Mutational analysis of a nanobody designed against a putative conjugative transposon protein

The target was a putative conjugative transposon protein from the Terrabacteria group: MRRYLFDEHTIIANKTLAKEIGLNEALILQQINYWIEINKKTGKNFYEGRYWAYNSIRSWRENDFDYMSLDTVKRTFVKLEKQGYLISGNFNKDPRDKTKWYTIDEEKLFELYEKI

The starting binder was a 125-residue nanobody: QVQLQESGGGLVQPGGSLRLSCAASGLTSSIVAMGWFRQAPGKEREFVAMILSRNGRTDYADSVKGRFTISRDNGKNTVYLQMDSLKPEDTAVYYCAAIILTGRIGGFVNLENSWGQGTQVTVSS

Predicted complex (target, then binder):
Amino acid sequence: MRRYLFDEHTIIANKTLAKEIGLNEALILQQINYWIEINKKTGKNFYEGRYWAYNSIRSWRENDFDYMSLDTVKRTFVKLEKQGYLISGNFNKDPRDKTKWYTIDEEKLFELYEKI
Amino acid sequence: QVQLQESGGGLVQPGGSLRLSCAASGLTSSIVAMGWFRQAPGKEREFVAMILSRNGRTDYADSVKGRFTISRDNGKNTVYLQMDSLKPEDTAVYYCAAIILTGRIGGFVNLENSWGQGTQVTVSS
Repeated sequence: MRRYLFDEHTIIANKTLAKEIGLNEALILQQINYWIEINKKTGKNFYEGRYWAYNSIRSWRENDFDYMSLDTVKRTFVKLEKQGYLISGNFNKDPRDKTKWYTIDEEKLFELYEKI
Repeated sequence: QVQLQESGGGLVQPGGSLRLSCAASGLTSSIVAMGWFRQAPGKEREFVAMILSRNGRTDYADSVKGRFTISRDNGKNTVYLQMDSLKPEDTAVYYCAAIILTGRIGGFVNLENSWGQGTQVTVSS
């Protein structure tokens, strides 16, 4: 019973990052980093000298962000890309597939932390 | 500290099947994924398959998709690789791997691999 408040399923947010870019933005960026780091260990999704995470917005919501609405997930990805913390690409084999691939602009994040 | 014990390698004819197992022990709560890599003579170690500890989601190298299946025991600390329709190109030492969460720094995770000893799979006509 008491473990439900501090269960292993708790979502952990970096407070400094959340304060600077928003809570949803921090959570999405952190989860994309999690997948990027796994891909570094498996060698998957390496293009243009970087490791990428690939999913539709629906799959991101369903698999990683089911505590957010689909609209919230979509808007947060757009905001992170506009702010420059996410870089988008397309490495799909089928050119008609417009699903975006994402990676993190680590230099942009480094610059953010240097100012605070 | 995570220790991995693997078994199940051997010699098989093309088109045959093998099943590999890997049991994890130690600080298993830090494992975020388990899986298999392989290394053929003269080549670099390459990813084969993985299964996430949290939700059982799987991923495969393109070269094995549809032929290999990764699964896990209900206890979550033993993984299996079912290898069907084996080809000579699948000949390699197969390594069990665990991807271990070692820390979080500034919202980024640190991950490390822990490896088993390897088991030889030989597909020969």

The site was largely helical, centred on target residues Asn33, Tyr34, Trp35, Glu37, Ile38 and Lys41, with His9, Asn14 and Lys44 in loops. The nanobody engaged it through its framework and all three complementarity-determining regions (CDRs). Numbering is sequential along each chain rather than by an antibody scheme.

All structures and effects on binding were computed, not measured. Each design was built on and compared with the best so far, termed the baseline.

1. E112Y replaced a CDR3 glutamate that only grazed target Lys41. Predicted binding went down sharply. The variant could not be placed reliably on the target. Glutamate may have helped by offsetting the lysine's charge, although so slight a contact did not explain so large a loss.

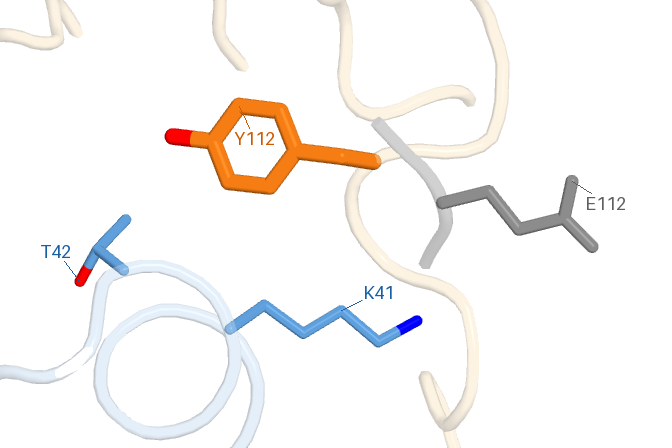
E112Y beside target Lys41 and Thr42, with the old side chain gray, the new one orange and target residues blue. These views use one predicted model apiece and draw its polar contacts as dashes; the description keeps to bonds found in a majority of the models.

2. R54K/D59Y/L111D altered Arg54, hydrogen-bonded to target His9; Asp59, salt-bridged to target Lys44; and Leu111, which lay against target Glu37, Ile38 and Lys41. The change badly hurt modelled binding. No dependable complex emerged. Losing the salt bridge or bringing a carboxylate near Glu37 could each have been responsible.

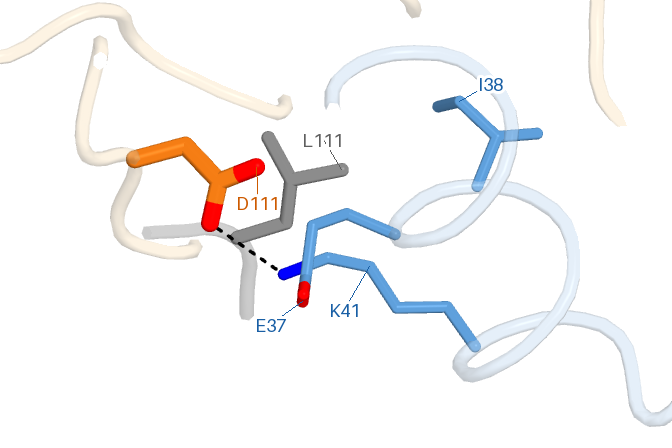
L111D with target Glu37, Ile38 and Lys41.

3. N113L exchanged a CDR3 asparagine that rested on target Lys41. The computed effect was favorable, and this design became the baseline. Leucine kept the contact, probably suiting the hydrocarbon stem of the lysine better than an amide did. The gain came despite the loss of hydrogen bonds to target His9 and Asn14 and of binder Ile99's contact with Lys41.

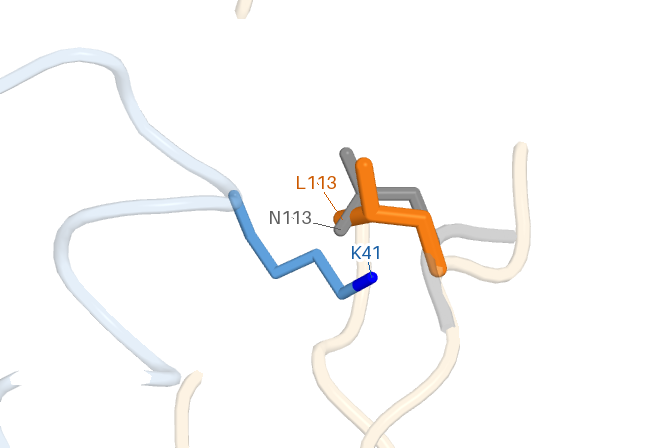
N113L with target Lys41.

4. R54W/R104S/F108Y replaced two arginines that brushed target His9 and Ile12, respectively, and Phe108, which lay on target Asn33 and Leu109. It rendered the nanobody a weaker predicted binder. Trp54 made only glancing contacts and Ser104 no lasting ones. Tyr108 kept Leu109 but lost Asn33, and binder Val109 left target Tyr34. The added hydroxyl may have fitted poorly, but its effect was not isolated.

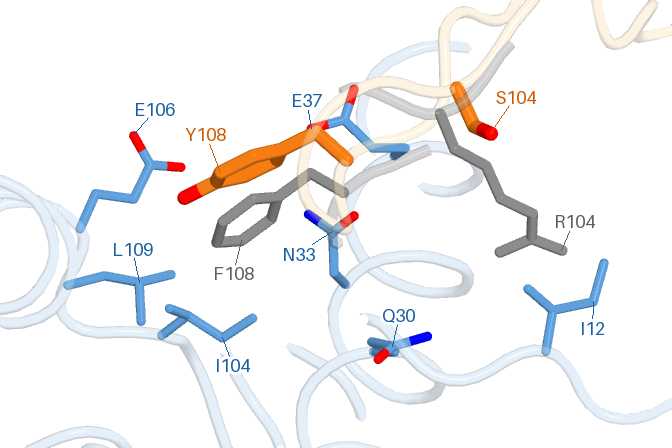
F108Y and R104S with target Ile12, Gln30, Asn33, Glu37 and Leu109.

5. G106L added a side chain where a CDR3 glycine skimmed target Asn14. Predicted binding went up greatly, and the mutation joined N113L in the baseline. Leu106 lay against target Tyr113, while binder Phe108 gained target Leu29 and binder Arg54 settled on target His9. Leucine probably covered exposed aromatic surface, and may also have steadied a loop that glycine left flexible.

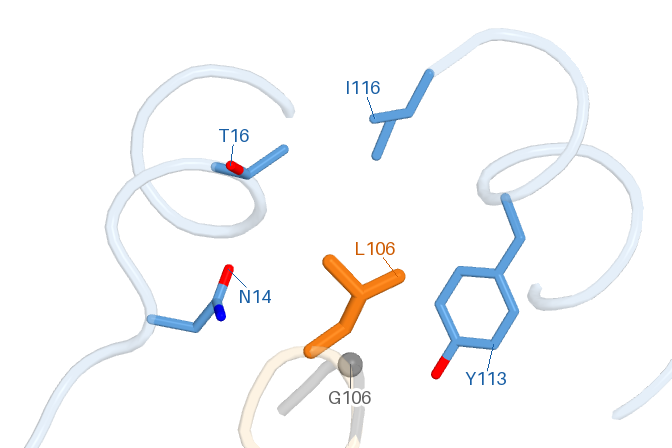
G106L with target Asn14, Thr16, Tyr113 and Ile116.

6. L111Y enlarged a CDR3 leucine that sat on target Glu37 and Ile38 and hydrogen-bonded through its backbone to Lys41. The change severely hurt modelled binding. No trustworthy arrangement was found, perhaps because the rigid phenol ring was too large for the space against the helix.

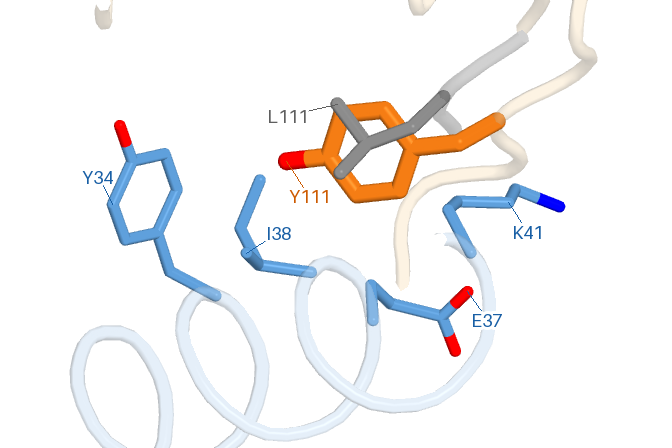
L111Y with target Tyr34, Glu37, Ile38 and Lys41.

7. V32I/R57Y/L106K changed one residue in each CDR: Val32 on target Tyr34 and Ile38, Arg57 on target Trp35 and salt-bridged to Asp64, and Leu106 on target Tyr113. The computed effect was unfavorable. All three retained their packing partners, and Lys106 added a backbone hydrogen bond to Tyr113. However, the salt bridge vanished, as did CDR3 contacts with target Leu29 and Tyr34, and these losses plausibly outweighed the gains.

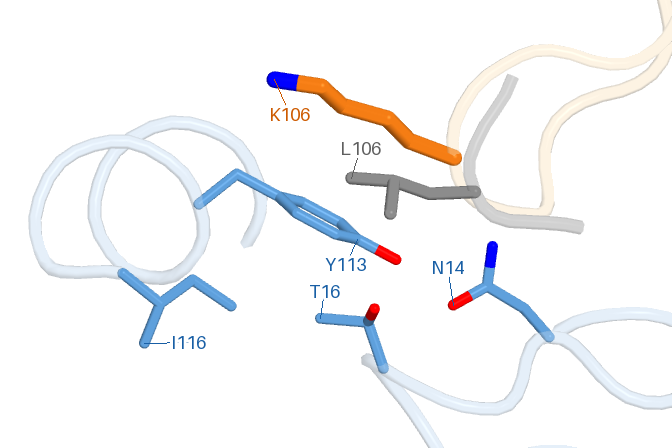
L106K with target Asn14, Thr16, Tyr113 and Ile116.

8. R57E/F108Q/L113Y altered the arginine paired with target Asp64, the leucine on target Lys41, and Phe108, by then surrounded by target Leu17, Leu29, Gln30, Asn33, Leu109 and Tyr113. It left the nanobody a far weaker predicted binder. No reliable complex remained to inspect. Repulsion from Asp64 and a polar amide in a leucine-rich pocket were both plausible causes.

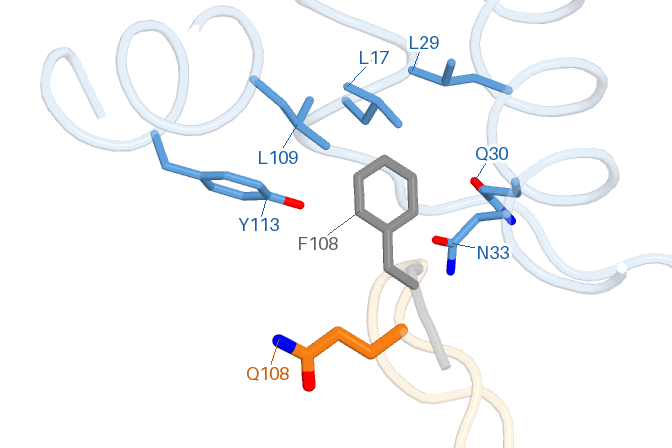
F108Q with target Leu17, Leu29, Gln30, Asn33, Leu109 and Tyr113.

9. R57I/I100V/L106F replaced Arg57, on target Trp35 and Asp64; Ile100, which had no persistent partner; and Leu106, on target Tyr113. Predicted binding stayed about level, and the baseline was kept. Neither Ile57 nor Val100 engaged the target, whereas Phe106 covered target Thr16 and Tyr113. Either the arginine's contacts mattered little or another change, perhaps the larger ring, compensated.

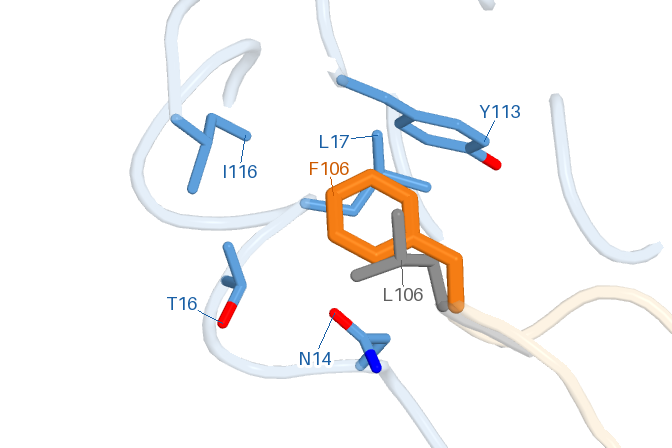
L106F with target Asn14, Thr16, Leu17, Tyr113 and Ile116.

10. V32T/F108T/L113E changed the valine on target Tyr34 and Ile38, the pocket phenylalanine and the leucine on target Lys41. The combination greatly hurt modelled binding. The nanobody had no well-defined placement, probably because three hydrophobic side chains became polar at once. Any attraction between Glu113 and the lysine was apparently insufficient.

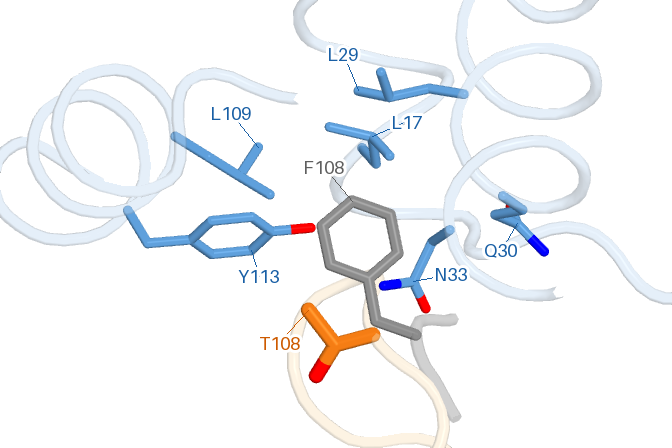
F108T with target Leu17, Leu29, Gln30, Asn33, Leu109 and Tyr113.

11. V109P replaced a CDR3 valine that touched target Tyr34 and Glu37 and formed a backbone hydrogen bond to Asn33. The computed effect was strongly unfavorable. Proline merely grazed Asn33 and Glu37, and neighbouring Phe108 lost target Leu29. Proline lacks an amide hydrogen and restricts the backbone, either of which could explain the missing bond.

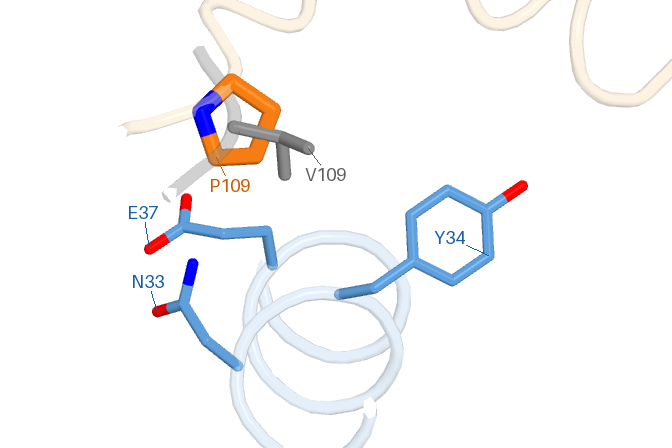
V109P with target Asn33, Tyr34 and Glu37.

12. L106F/V109P/L113N combined the same valine substitution with changes to the leucines on target Tyr113 and Lys41. It rendered the nanobody a much poorer predicted binder. No credible complex was obtained, consistent with the cost of proline alone and the earlier advantage of Leu113 over asparagine.

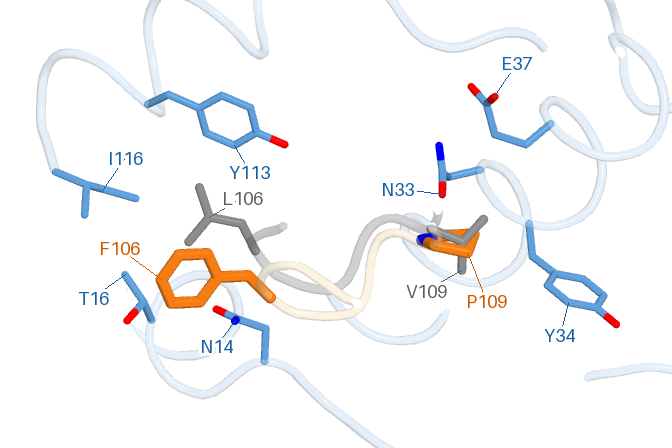
L106F and V109P, laid onto the earlier design's pose, with target Thr16, Asn33, Tyr34, Glu37 and Tyr113.

13. I105W/G107Y/F108T altered the pocket phenylalanine and two lightly engaged neighbours, Ile105 near target Tyr113 and Gly107 near target Asn14 and Gln30. Predicted binding fell steeply. Trp105 found no stable partner, Tyr107 lay on target Leu109 and Tyr113, and Thr108 hydrogen-bonded to target Asn33 and Glu37. These new interactions seemingly could not replace a filled pocket, although the mutations were not separated.

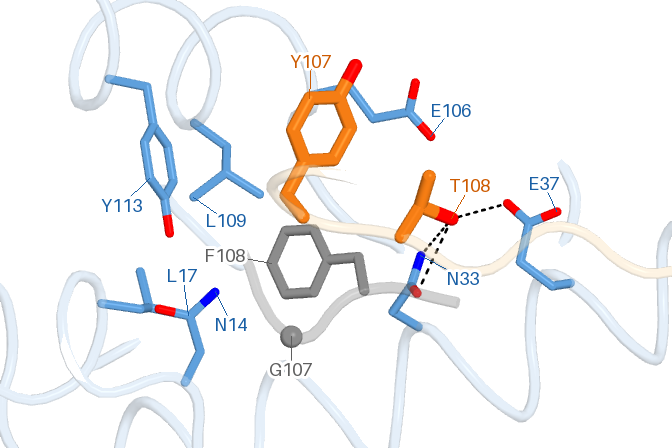
F108T and G107Y with target Leu17, Asn33, Glu37, Leu109 and Tyr113.

14. S30T/N55D/N110R changed one residue per CDR, none in sustained contact with the target. The change helped modelled binding, and all three mutations entered the baseline. The new side chains were likewise unengaged, although binder Leu106 gained target Ile116. Direct contacts did not explain the improvement, which may have reflected loop shape or electrostatics.

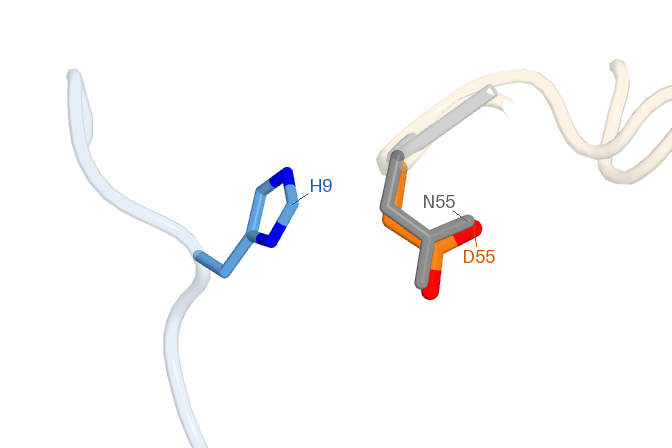
N55D with target His9.

15. L52Y replaced a CDR2 leucine resting on target Trp35. The computed effect was essentially null, and the baseline stood. Tyr52 kept Trp35 and reached target Ile38, which binder Ile99 also gained but binder Val32 lost. Packing seemed to have been redistributed rather than strengthened.

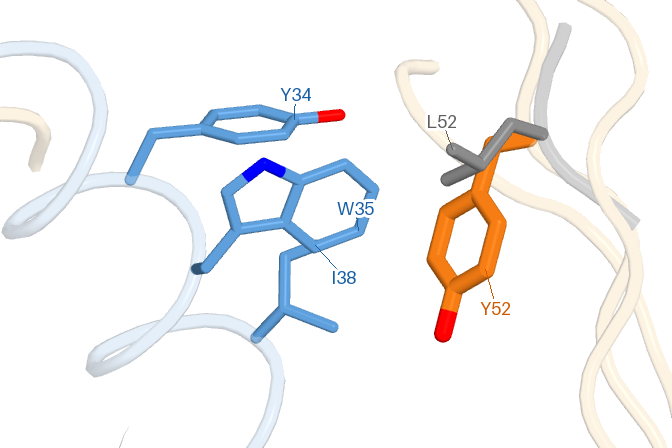
L52Y with target Tyr34, Trp35 and Ile38.

16. V109Q exchanged the valine contacting target Asn33, Tyr34 and Glu37. It made the nanobody a weaker predicted binder. Glutamine preserved the backbone bond and the Tyr34 contact but lost Glu37. The loss was milder than with proline, suggesting that both the backbone bond and the compact nonpolar side chain contributed.

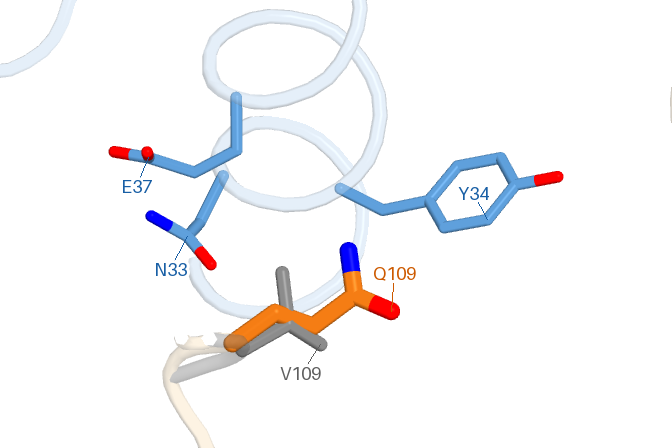
V109Q with target Asn33, Tyr34 and Glu37.

17. L52I/L106M/F108P altered Leu52 on target Trp35, Leu106 on target Thr16, Tyr113 and Ile116, and the pocket phenylalanine. Predicted binding dropped sharply. Ile52 kept Trp35, Met106 retained only Tyr113, and Pro108 touched target Glu37 instead of the pocket. Vacating the pocket was the likeliest cause, though not an isolated one.

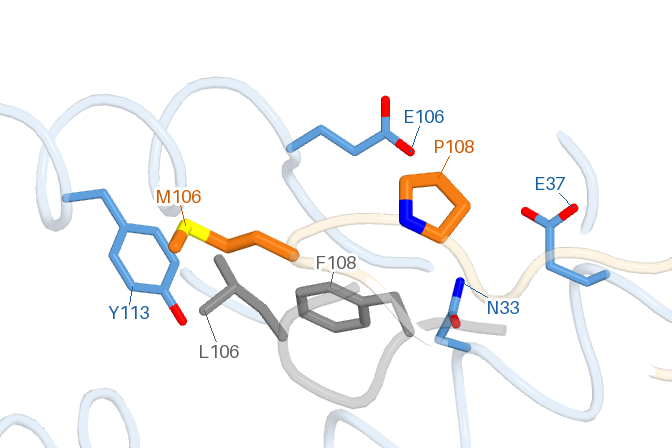
F108P and L106M, with the old binder laid onto the new pose, beside target Asn33, Glu37, Glu106 and Tyr113.

18. L113A shortened the leucine on target Lys41. The change hurt modelled binding. Alanine made no lasting contact, and binder Val32 lost target Ile38. Together with N113L, this suggested that the position needed reach as well as nonpolar character.

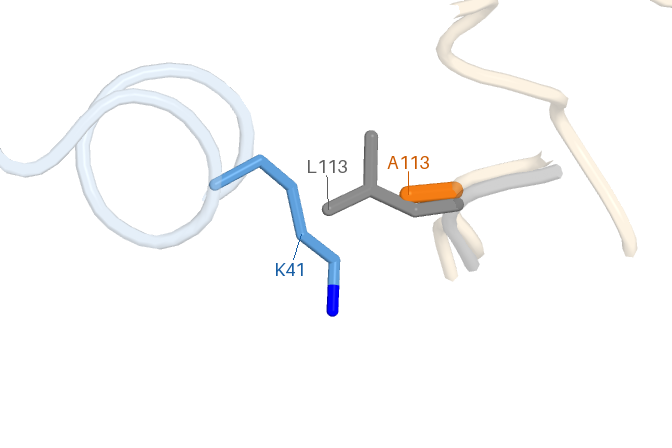
L113A with target Lys41.

Design 14, carrying S30T/N55D/G106L/N110R/N113L, was the best overall, with a confidently modelled interface and far better predicted binding than the start: QVQLQESGGGLVQPGGSLRLSCAASGLTSTIVAMGWFRQAPGKEREFVAMILSRDGRTDYADSVKGRFTISRDNGKNTVYLQMDSLKPEDTAVYYCAAIILTGRILGFVRLELSWGQGTQVTVSS

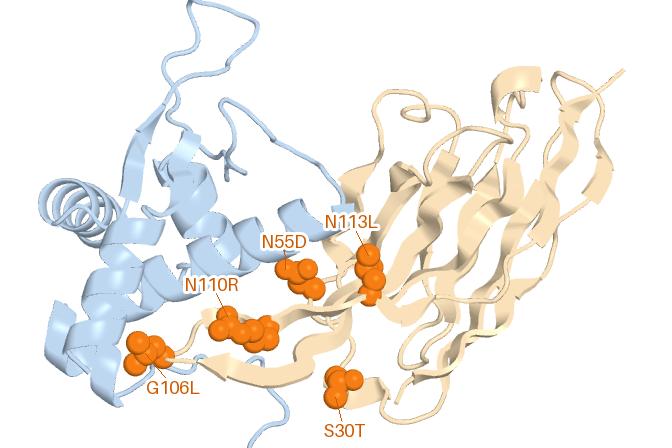
The final complex, with the target pale blue, the binder pale orange and side chains differing from the start as orange spheres.

The predictions favored a hydrophobic CDR3 laid against the target's helices. The clearest gains came from leucine at binder position 106, on target Tyr113, and at binder position 113, along target Lys41. Valine was preferred at 109, with its backbone bonded to target Asn33, as was leucine at 111, against target Glu37 and Ile38. Phe108 appeared to anchor the leucine-rich pocket: every design replacing it fared worse, although each carried other mutations. In CDR2, position 52 tolerated either leucine or tyrosine on target Trp35, while Arg57 and Asp59 supplied salt bridges whose individual value remained unresolved. The predictions argued against proline or glutamine at binder position 109, tyrosine at 111 or in place of Glu112, alanine or asparagine at 113 and, less certainly, a small or polar residue at 108.